The target is an Immunity protein 30 domain-containing protein from Gammaproteobacteria, possibly a single domain of it: MSLISELKKYSKLKSEADMKCFSDIVRKMAASKNNRYISVILLYLDDESEHIDLMNVLIGMAESFNSVDYVQCVLDNIEALNKFAPDWLEHITYRITNSEDYSNTYKALLKTHPNSDAIRRFLINFSKANPEKNTVIKSIVEDDNLRSLCRRPHL

The starting binder was a 121-residue nanobody (VHH): QVQLQESGGGLVQPGGSLRLSCAASGRTDGIYASSWFRQAPGKEREFVAVAYWSNGATFYADSVQGRFTVSRDDAKNTVYLQMNSLKPEDTAVYYCAITIRLGVGDYDQYWGQGTQVTVSA

Predicted starting complex, target first:
């Protein structure tokens, strides 16, 4: 049985034993250093879960990967996270904007991301909710193309 | 409409502690986050701390990390800022803010009038 199939087996979190098995499998996924697990871990985030400590384990294990691989997976899954776990996505984004390394990585990967328009819209909404982050978000969304569009005279 | 009542400011010696309170009243359904900002004389207002309602996450400015703790009492619609190991640099007017989510990308933010904290050497 694959780690992905095993994780799904315990994902209902019906008992403390299930939560321990789920957590142990997540830790094993992170220890493997196999990047395919980053998206699997992130997509178990759940705004309706009462298991806040377990949600924080998911985030910590995803963050244990190389910063480039972690941030890439956050960007790749932004629409799914925003649909199914918007509050945890906001938490992740706040943590990213607290780190110069993560923020620089986010900016670099955003420049060429195929879903960059949706990601920029998400970040604009994030900065409205978190005005203390306006400066760092402006830096992340500003690139040569975006800056040129913002300065075009037809506004 | 939301109204905020801050309290708990005062004069304290370096190394001392204060606990600020921010009581929210009015239409408080849909609170998304509560935060503390501060403004020293002649300085720009700066972020201190935020607490999120849905998942209980908290974040702090680097200058207060490990010394300040934000908490809440949902039954009283009250947010607290416990300030320990106070330094003269913490002298400021402290403002409570409450963010209410109205919809995707649509937020209202409400501010208190501020409470003075003075840390005298």
């Amino acid at each position: 049985m694959s780690l992905i199939s095993e994780l799904k087996k315990y994902s209902k979190l019906k008992s403390e034993a299930d939560m321990k098995c789920f957590s142990d499998i997540v830790r094993k996924m992170a220890a493997s250093k196999n990047n395919r697990y980053i998206s699997v871990i992130l997509l178990y985030l759940d705004d309706e879960s009462e298991h806040i400590d377990l949600m924080n384990v998911l985030i910590g294990m995803a963050e244990s990967f190389n910063s480039v691989d972690y941030v890439q997976c956050v960007l790749d899954n932004i629409e799914a996270l925003n649909k199914f776990a918007p509050d945890w996505l906001e938490h992740i984004t706040y943590r990213i904007t607290n780190s110069e390394d993560y923020s620089n990585t986010y900016k670099a990967l955003l420049k060429t991301h195929p879903n960059s328009d949706a990601i920029r819209r998400f970040l604009i909404n994030f900065s409205k909710a978190n005005p203390e982050k306006n400066t760092v978000i402006k830096s992340i969304v500003e690139d040569d193309n975006l800056r040129s569009l913002c300065r075009r005279p037809h506004l | 409409q939301v109204q905020l009542q801050e309290s708990g400011g005062g004069l304290v010696q370096p190394g001392g502690s204060l606990r600020l309170s921010c009581a929210a009243s009015g239409r408080t359904d849909g609170i998304y986050a509560s935060s503390w900002f501060r403004q020293a004389p002649g300085k720009e207002r700066e972020f201190v701390a935020v607490a999120y309602w849905s998942n209980g996450a908290t974040f702090y400015a680097d200058s207060v990390q490990g010394r300040f703790t934000v908490s809440r009492d949902d039954a009283k619609n009250t947010v607290y800022l416990q300030m320990n190991s106070l330094k003269p640099e913490d002298t400021a007017v402290y403002y409570c803010a409450i963010t209410i989510r109205l919809g995707v990308g649509d937020y209202d933010q409400y501010w208190g009038q501020g409470t003075q904290v003075t840390v005298s050497a």

Residues are numbered sequentially along each chain, without an antibody numbering scheme. The starting site included the target's helical residues Asp87, Glu90, Tyr94, Lys128 and Ala129, and a loop running from Asn130 to Glu132. The binder's CDR2 lay around target Tyr94, CDR1 met Glu90, CDR3 reached Asp87 and the stretch from Lys128 to Pro131, and framework phenylalanines rested on Glu132.

Every structure here, and every gain, loss or tie, was computed rather than measured. Each candidate was made from and compared with the incumbent, the best design up to that point.

## Candidate 1: Val50Ile+Ser54Gln

In the binder's CDR2, Val50 packed against target Tyr94, and Ser54 hydrogen-bonded to target Asp87. Lengthening both side chains made predicted affinity fall sharply. The candidate had no reliable pose, so its contacts were unknown. Either larger residue may have crowded the interface, and the starting design stayed.

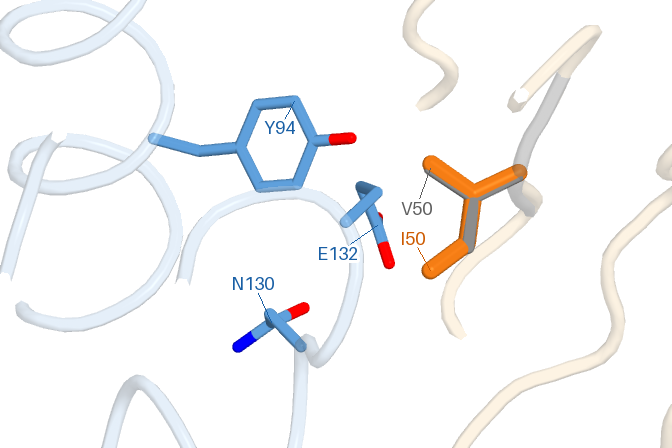
Val50Ile overlaid on the earlier pose near target Tyr94, Asn130 and Glu132, with the old side chain gray, the new one orange and target residues blue. In every panel, a dashed line is a polar contact in that particular model; the description keeps to bonds found in a majority of the models.

## Candidate 2: Gly105Phe

Gly105, in CDR3, only grazed target Asn125 and Lys128. With phenylalanine there, the nanobody was far less likely to bind, by the model, and could not be placed with confidence. Glycine takes little room and permits unusual backbone turns, and the loop may have needed either property.

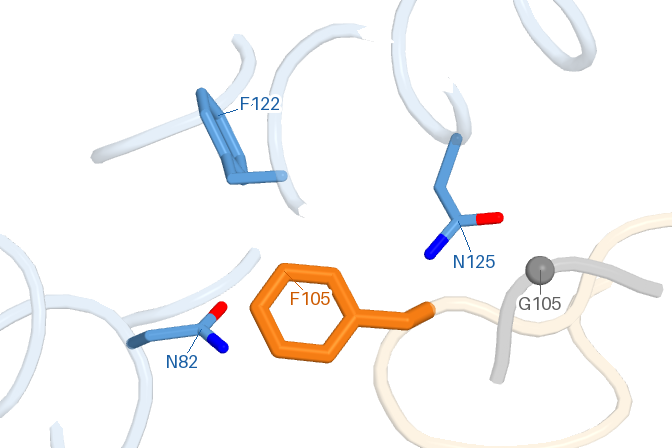
Gly105Phe with target Asn82, Phe122 and Asn125.

## Candidate 3: Val50Tyr

This edit put a large aromatic ring in place of the valine touching target Tyr94. It was predicted to be severely damaging, and no dependable pose emerged. As with the earlier isoleucine, limited space at position 50 was a plausible explanation.

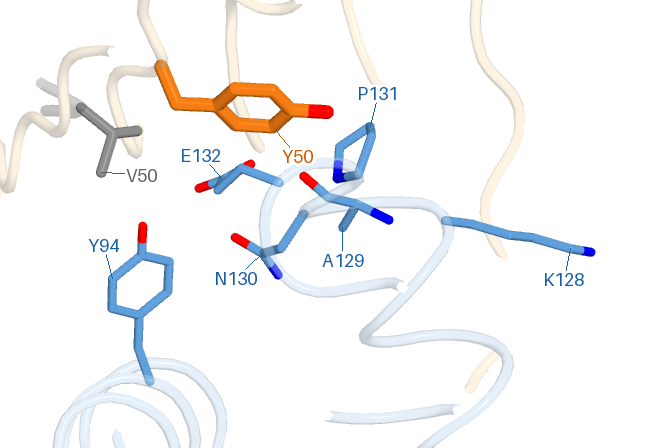
Val50Tyr with target Tyr94 and the stretch from Lys128 to Glu132.

## Candidate 4: Asn55Val+Phe59Ser

In CDR2, Asn55 lay against target Trp88, while Phe59 covered target His91, Tyr94 and Arg95. The pair underperformed the incumbent in silico and left the pose uncertain. Serine could hardly cover the same surface as a phenyl ring, but the loss could not be assigned to either edit.

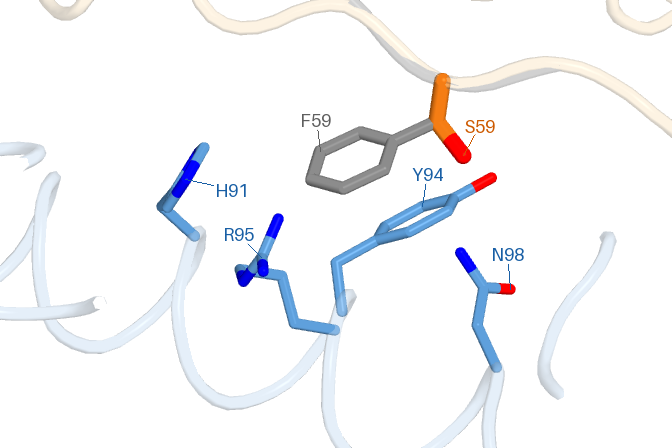
Phe59Ser overlaid on the earlier pose, with target His91, Tyr94, Arg95 and Asn98.

## Candidate 5: Tyr32Phe

Tyr32, in CDR1, packed on target Glu90 and hydrogen-bonded to it. Phenylalanine kept the ring and removed only the hydroxyl. Predicted affinity dropped steeply, with no trustworthy pose. So small an edit suggested that the hydroxyl's bond to the carboxylate helped hold this arrangement together.

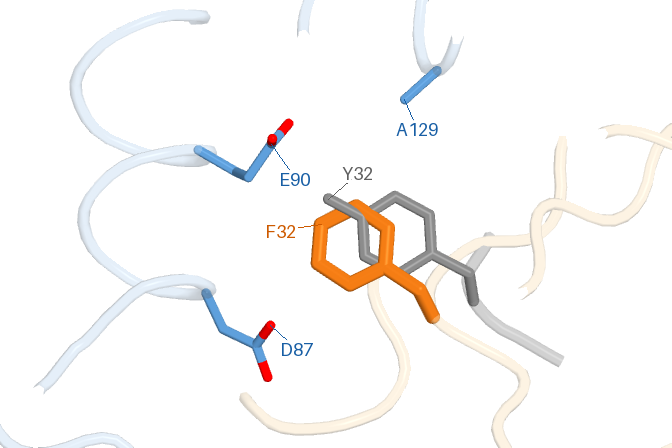
Tyr32Phe with target Asp87, Glu90 and Ala129.

## Candidate 6: Ser34Gly

Ser34, also in CDR1, had no consistent contact with the target. Removing its side chain was predicted to be advantageous. Gly34 made no consistent contact either, so the contacts did not explain the gain, though extra room or backbone freedom within the binder might have contributed. This candidate became the incumbent, and Gly34 was carried forward.

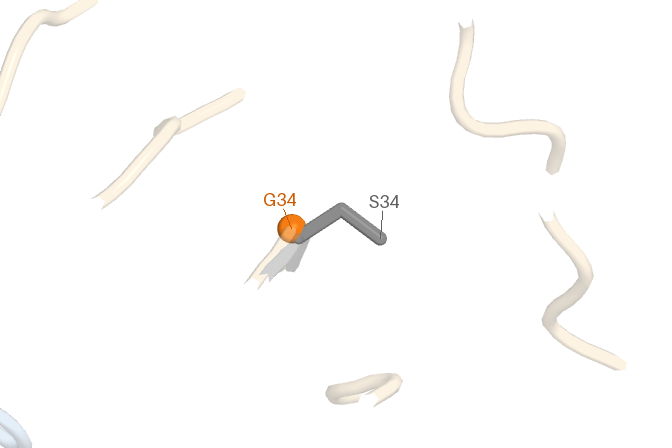
Ser34Gly, with no target residue close enough to be drawn.

## Candidate 7: Val50Thr+Tyr52Leu

The binder's Val50 and Tyr52 both packed on target Tyr94, and Tyr52 also hydrogen-bonded to target Asn130. Replacing them was expected to hurt badly, and the model found no convincing pose. Threonine is about the size of valine, so crowding at position 50 was an unlikely cause here. Its polarity, or leucine's inability to bond to Asn130, may have mattered.

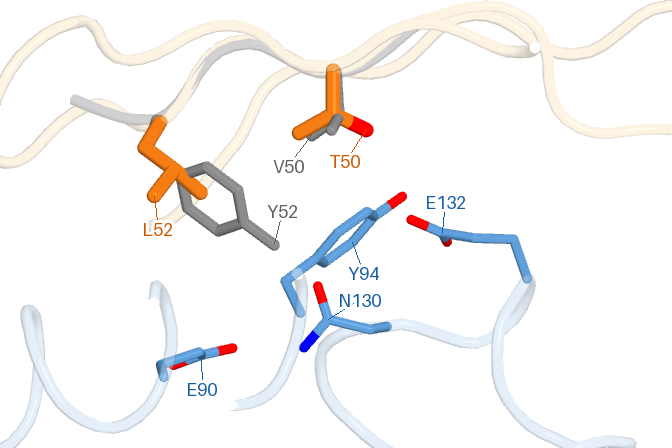
Val50Thr+Tyr52Leu overlaid on the earlier pose, with target Glu90, Tyr94, Asn130 and Glu132.

## Candidate 8: Tyr107Ile

In the incumbent, Tyr107 of CDR3 rested on target Ala129. The isoleucine candidate underperformed by a wide margin in silico, and its placement was unresolved. A greasy side chain was apparently not enough, perhaps because the position needed tyrosine's flat ring or its hydroxyl.

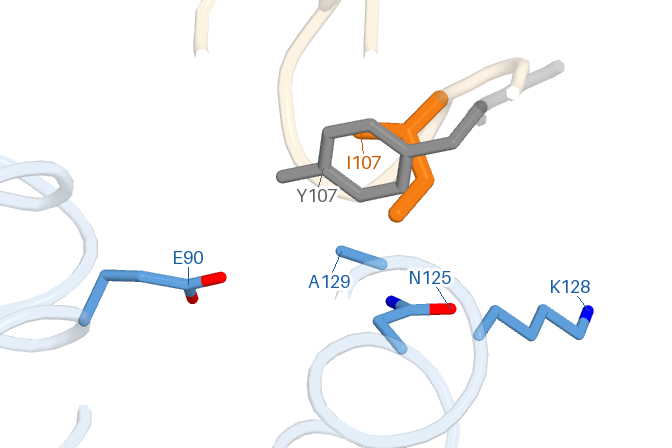
Tyr107Ile with target Glu90, Asn125, Lys128 and Ala129.

## Candidate 9: Gly105Ala+Tyr107Val

These CDR3 edits added a methyl group where Gly105 brushed target Asn125 and shrank the side chain lying on target Ala129. Binding became much less likely, by the model, with no settled pose. Losing Tyr107 had already been costly by itself, so this result said little about alanine at 105.

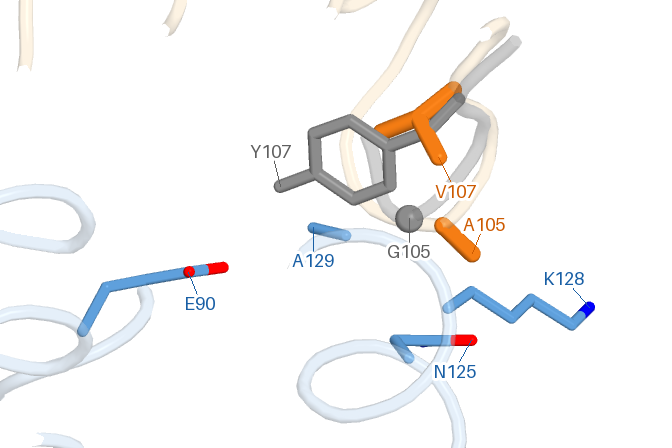
Gly105Ala+Tyr107Val with target Glu90, Asn125, Lys128 and Ala129.

## Candidate 10: Gln109Arg

Gln109, in CDR3, packed against target Pro131. Arginine brought a large fall in predicted affinity, and no credible complex formed. The longer, charged side chain may have fitted poorly against the proline or been repelled by nearby target Lys128.

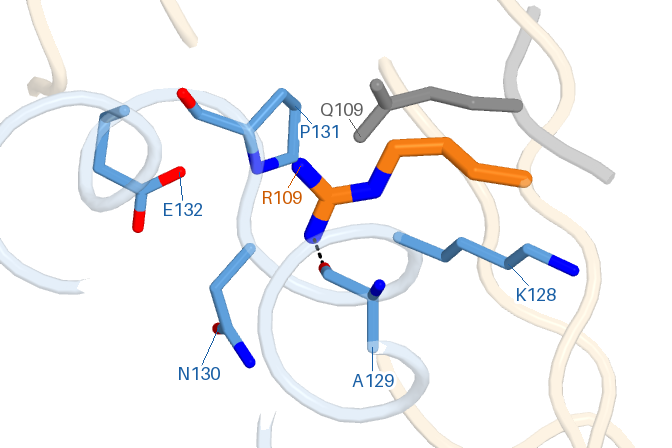
Gln109Arg with the target stretch from Lys128 to Glu132.

## Candidate 11: Asn55Ala+Gln109Ser

Both binder residues were shortened, Asn55 where it met target Trp88 and Gln109 where it met target Pro131. The combination was predicted to be highly damaging and gave no firm pose. Either edit could have removed useful packing. Neither a longer nor a shorter residue had improved on Gln109, though serine was not tested alone.

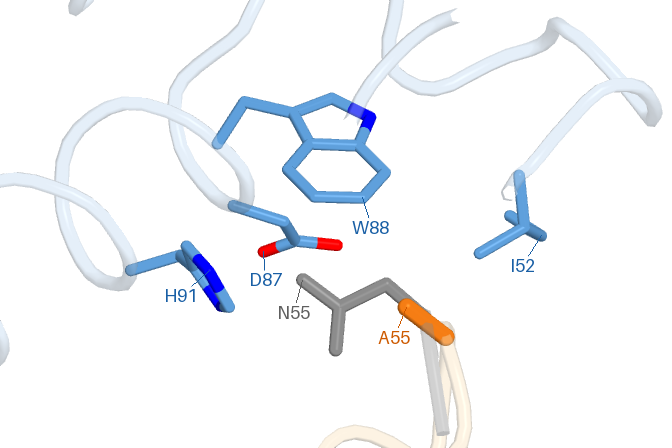
Asn55Ala overlaid on the earlier pose, with target Ile52, Asp87, Trp88 and His91.

## Candidate 12: Asn55Val

The valine from candidate 4 was now tested alone on the Gly34 incumbent, replacing the asparagine beside target Trp88. It was expected to hurt greatly, and the pose was again unreliable. Asparagine is polar and suits tight turns, so CDR2 may have relied on qualities that neither valine nor alanine offered.

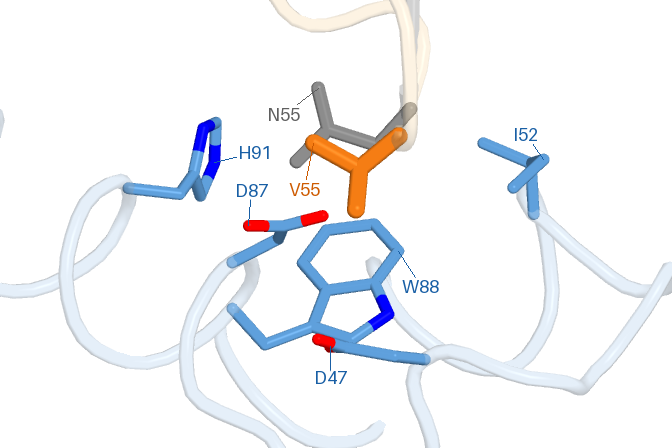
Asn55Val with target Asp47, Ile52, Asp87, Trp88 and His91.

## Candidate 13: Tyr52Glu+Tyr107Glu

Glutamate replaced both Tyr52, which touched target Tyr94 and Asn130, and Tyr107, which touched target Ala129. In silico, the candidate heavily underperformed the incumbent and lacked a well-defined pose. Besides removing the rings, the edits brought negative charge toward a surface bearing Glu90 and Glu132, so repulsion may have contributed.

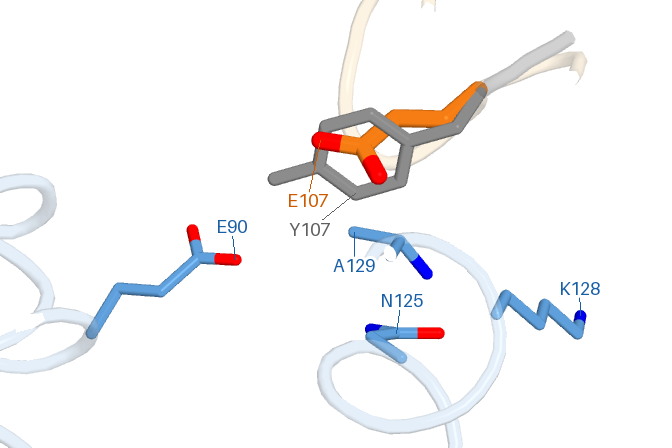
Tyr107Glu overlaid on the earlier pose, with target Glu90, Asn125, Lys128 and Ala129.

## Candidate 14: Gly105Arg+Tyr107Leu

Arginine replaced the glycine skimming target Asn125, and leucine replaced the tyrosine on target Ala129. Predicted affinity fell a long way, leaving no interpretable contacts. The pair combined changes resembling those that had hurt separately: bulk at 105 and loss of the ring at 107.

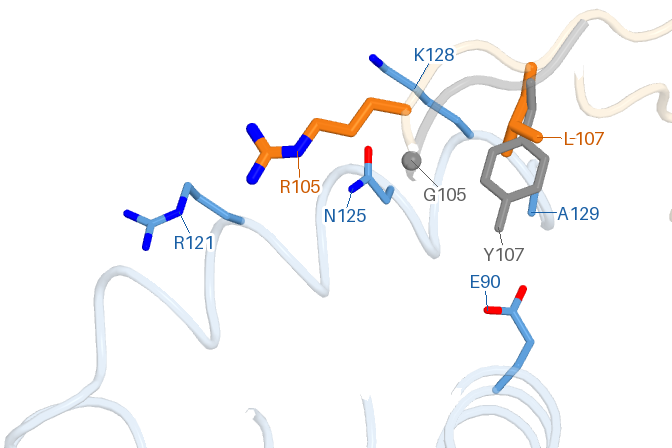
Gly105Arg+Tyr107Leu with target Glu90, Arg121, Asn125, Lys128 and Ala129.

## Candidate 15: Tyr32Asn+Tyr52Leu

These edits removed the tyrosines that hydrogen-bonded to target Glu90 and Asn130, respectively. The model rated the result much less likely to bind and could not position it reliably. Asparagine can donate a hydrogen bond but may have been too short to reach Glu90, and leucine's side chain cannot form one.

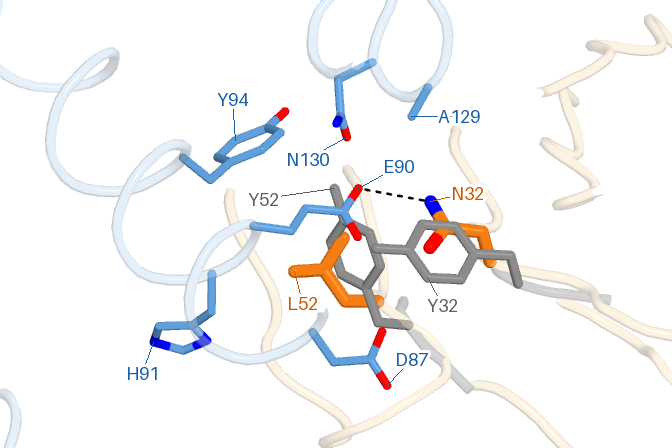
Tyr32Asn+Tyr52Leu with target Asp87, Glu90, His91, Tyr94, Ala129 and Asn130.

## Candidate 16: Thr99Trp+Gly105Tyr

In CDR3, Thr99 made only glancing contact with target Ala129, as Gly105 did with target Asn125. Large aromatics at both positions were predicted to be very damaging, and no clear pose resulted. Light contact evidently did not guarantee spare room, although either ring could have been responsible.

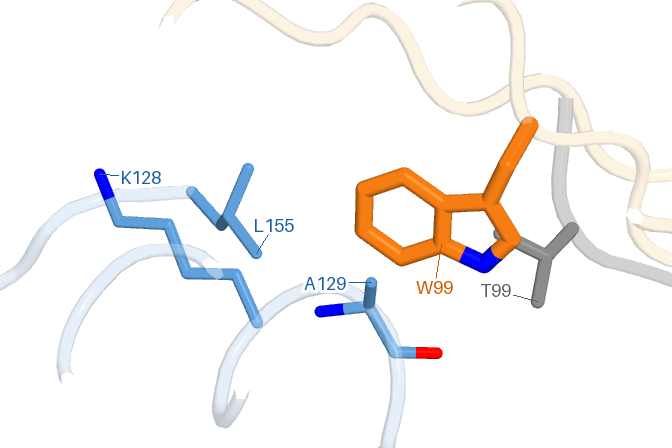
Thr99Trp with target Lys128, Ala129 and Leu155.

## Candidate 17: Tyr52Lys+Val104Ile

Tyr52 packed on target Tyr94 and hydrogen-bonded to Asn130, while Val104, in CDR3, had no lasting target contact. With both edited, predicted affinity rose sharply, and the candidate became the incumbent.

Lys52 kept a hydrogen bond to target Asn130, added one to the backbone of Ala129, and formed a salt bridge with Glu132. Ile104 packed on target Pro86 and Asp87. The pose also shifted: binder Ser35 and Phe37 gained packing on target Pro131, and Phe37 on Asn134. The binder's Tyr32 and Ser54 lost their hydrogen bonds to Glu90 and Asp87, and Val50 left Tyr94.

Lysine's positive, hydrogen-donating tip probably suited this pocket of oxygen atoms in a way that leucine and glutamate could not, while isoleucine offered extra nonpolar reach. Neither edit was tested alone, so the credit belonged to the pair, and both were carried forward.

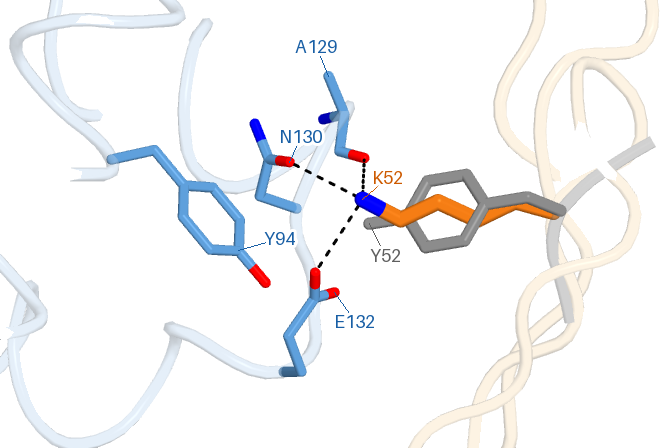
Tyr52Lys with the two designs superimposed, beside target Tyr94, Ala129, Asn130 and Glu132.

## Candidate 18: Ser35Met

In the shifted pose, Ser35 of CDR1 packed against target Pro131. Methionine there was expected to hurt. Met35 still touched Pro131, and binder Tyr107 gained packing on target Asn125 and Lys128, but Phe37 lost Pro131 and Asn134, and Val50 lost Glu132. The longer side chain may have wedged its neighbours away from the target loop, and the incumbent stayed.

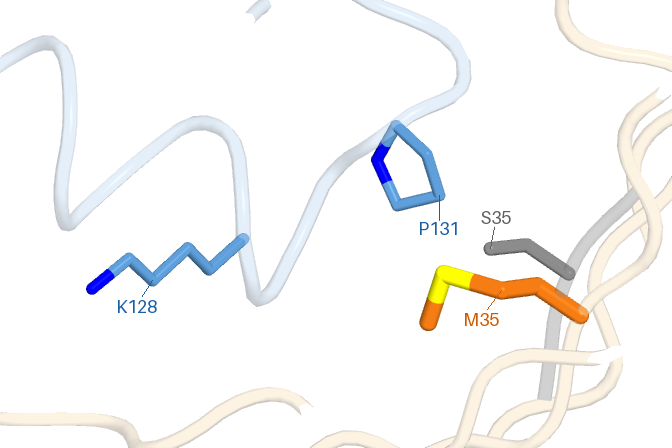
Ser35Met with target Lys128 and Pro131.

## The resulting design

The best design overall was candidate 17, carrying Ser34Gly+Tyr52Lys+Val104Ile. It far outperformed the start in silico, and its interface was modelled with confidence.

Its sequence was: QVQLQESGGGLVQPGGSLRLSCAASGRTDGIYAGSWFRQAPGKEREFVAVAKWSNGATFYADSVQGRFTVSRDDAKNTVYLQMNSLKPEDTAVYYCAITIRLGIGDYDQYWGQGTQVTVSA

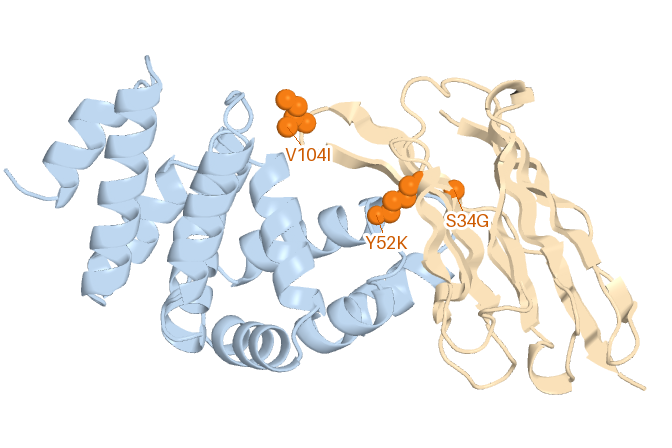
The whole final complex, with the target pale blue, the binder pale orange and side chains that differ from the start as orange spheres.

## What the predictions favor

The predictions favored a close fit around target Ala129 to Glu132. A positive hydrogen-bond donor at binder position 52 engaged Ala129, Asn130 and Glu132, while nonpolar Phe37, Phe47, Val50 and Phe59 enclosed Pro131 and Glu132. Small residues were preferred nearby, with glycine at 34 and serine at 35.

CDR3 held the neighbouring helices. Binder Arg101 paired with target Asp87, nonpolar Ile104 covered Pro86 and Asp87, and the backbones of Gly105 and Tyr107 bonded to Asn125. Tyr107 also packed on Ala129 and hydrogen-bonded to Glu90, while Thr99 and Gln109 lay against Lys128. In the framework, Glu44 and the backbone of Arg45 held target Lys138. These roles came from the modelled structure, and several were never tested by an edit.

The predictions argued against added bulk at binder positions 35, 50 and 105, losing Tyr32 or Tyr107, valine at 55, arginine at 109, and the paired glutamates at 52 and 107. Most of those results preceded the shift in pose and might not carry over to it. Position 52 also showed the limits of a few poor results: candidates with leucine or glutamate there fared badly, yet the most favored design carried lysine, whose charge complemented the target loop.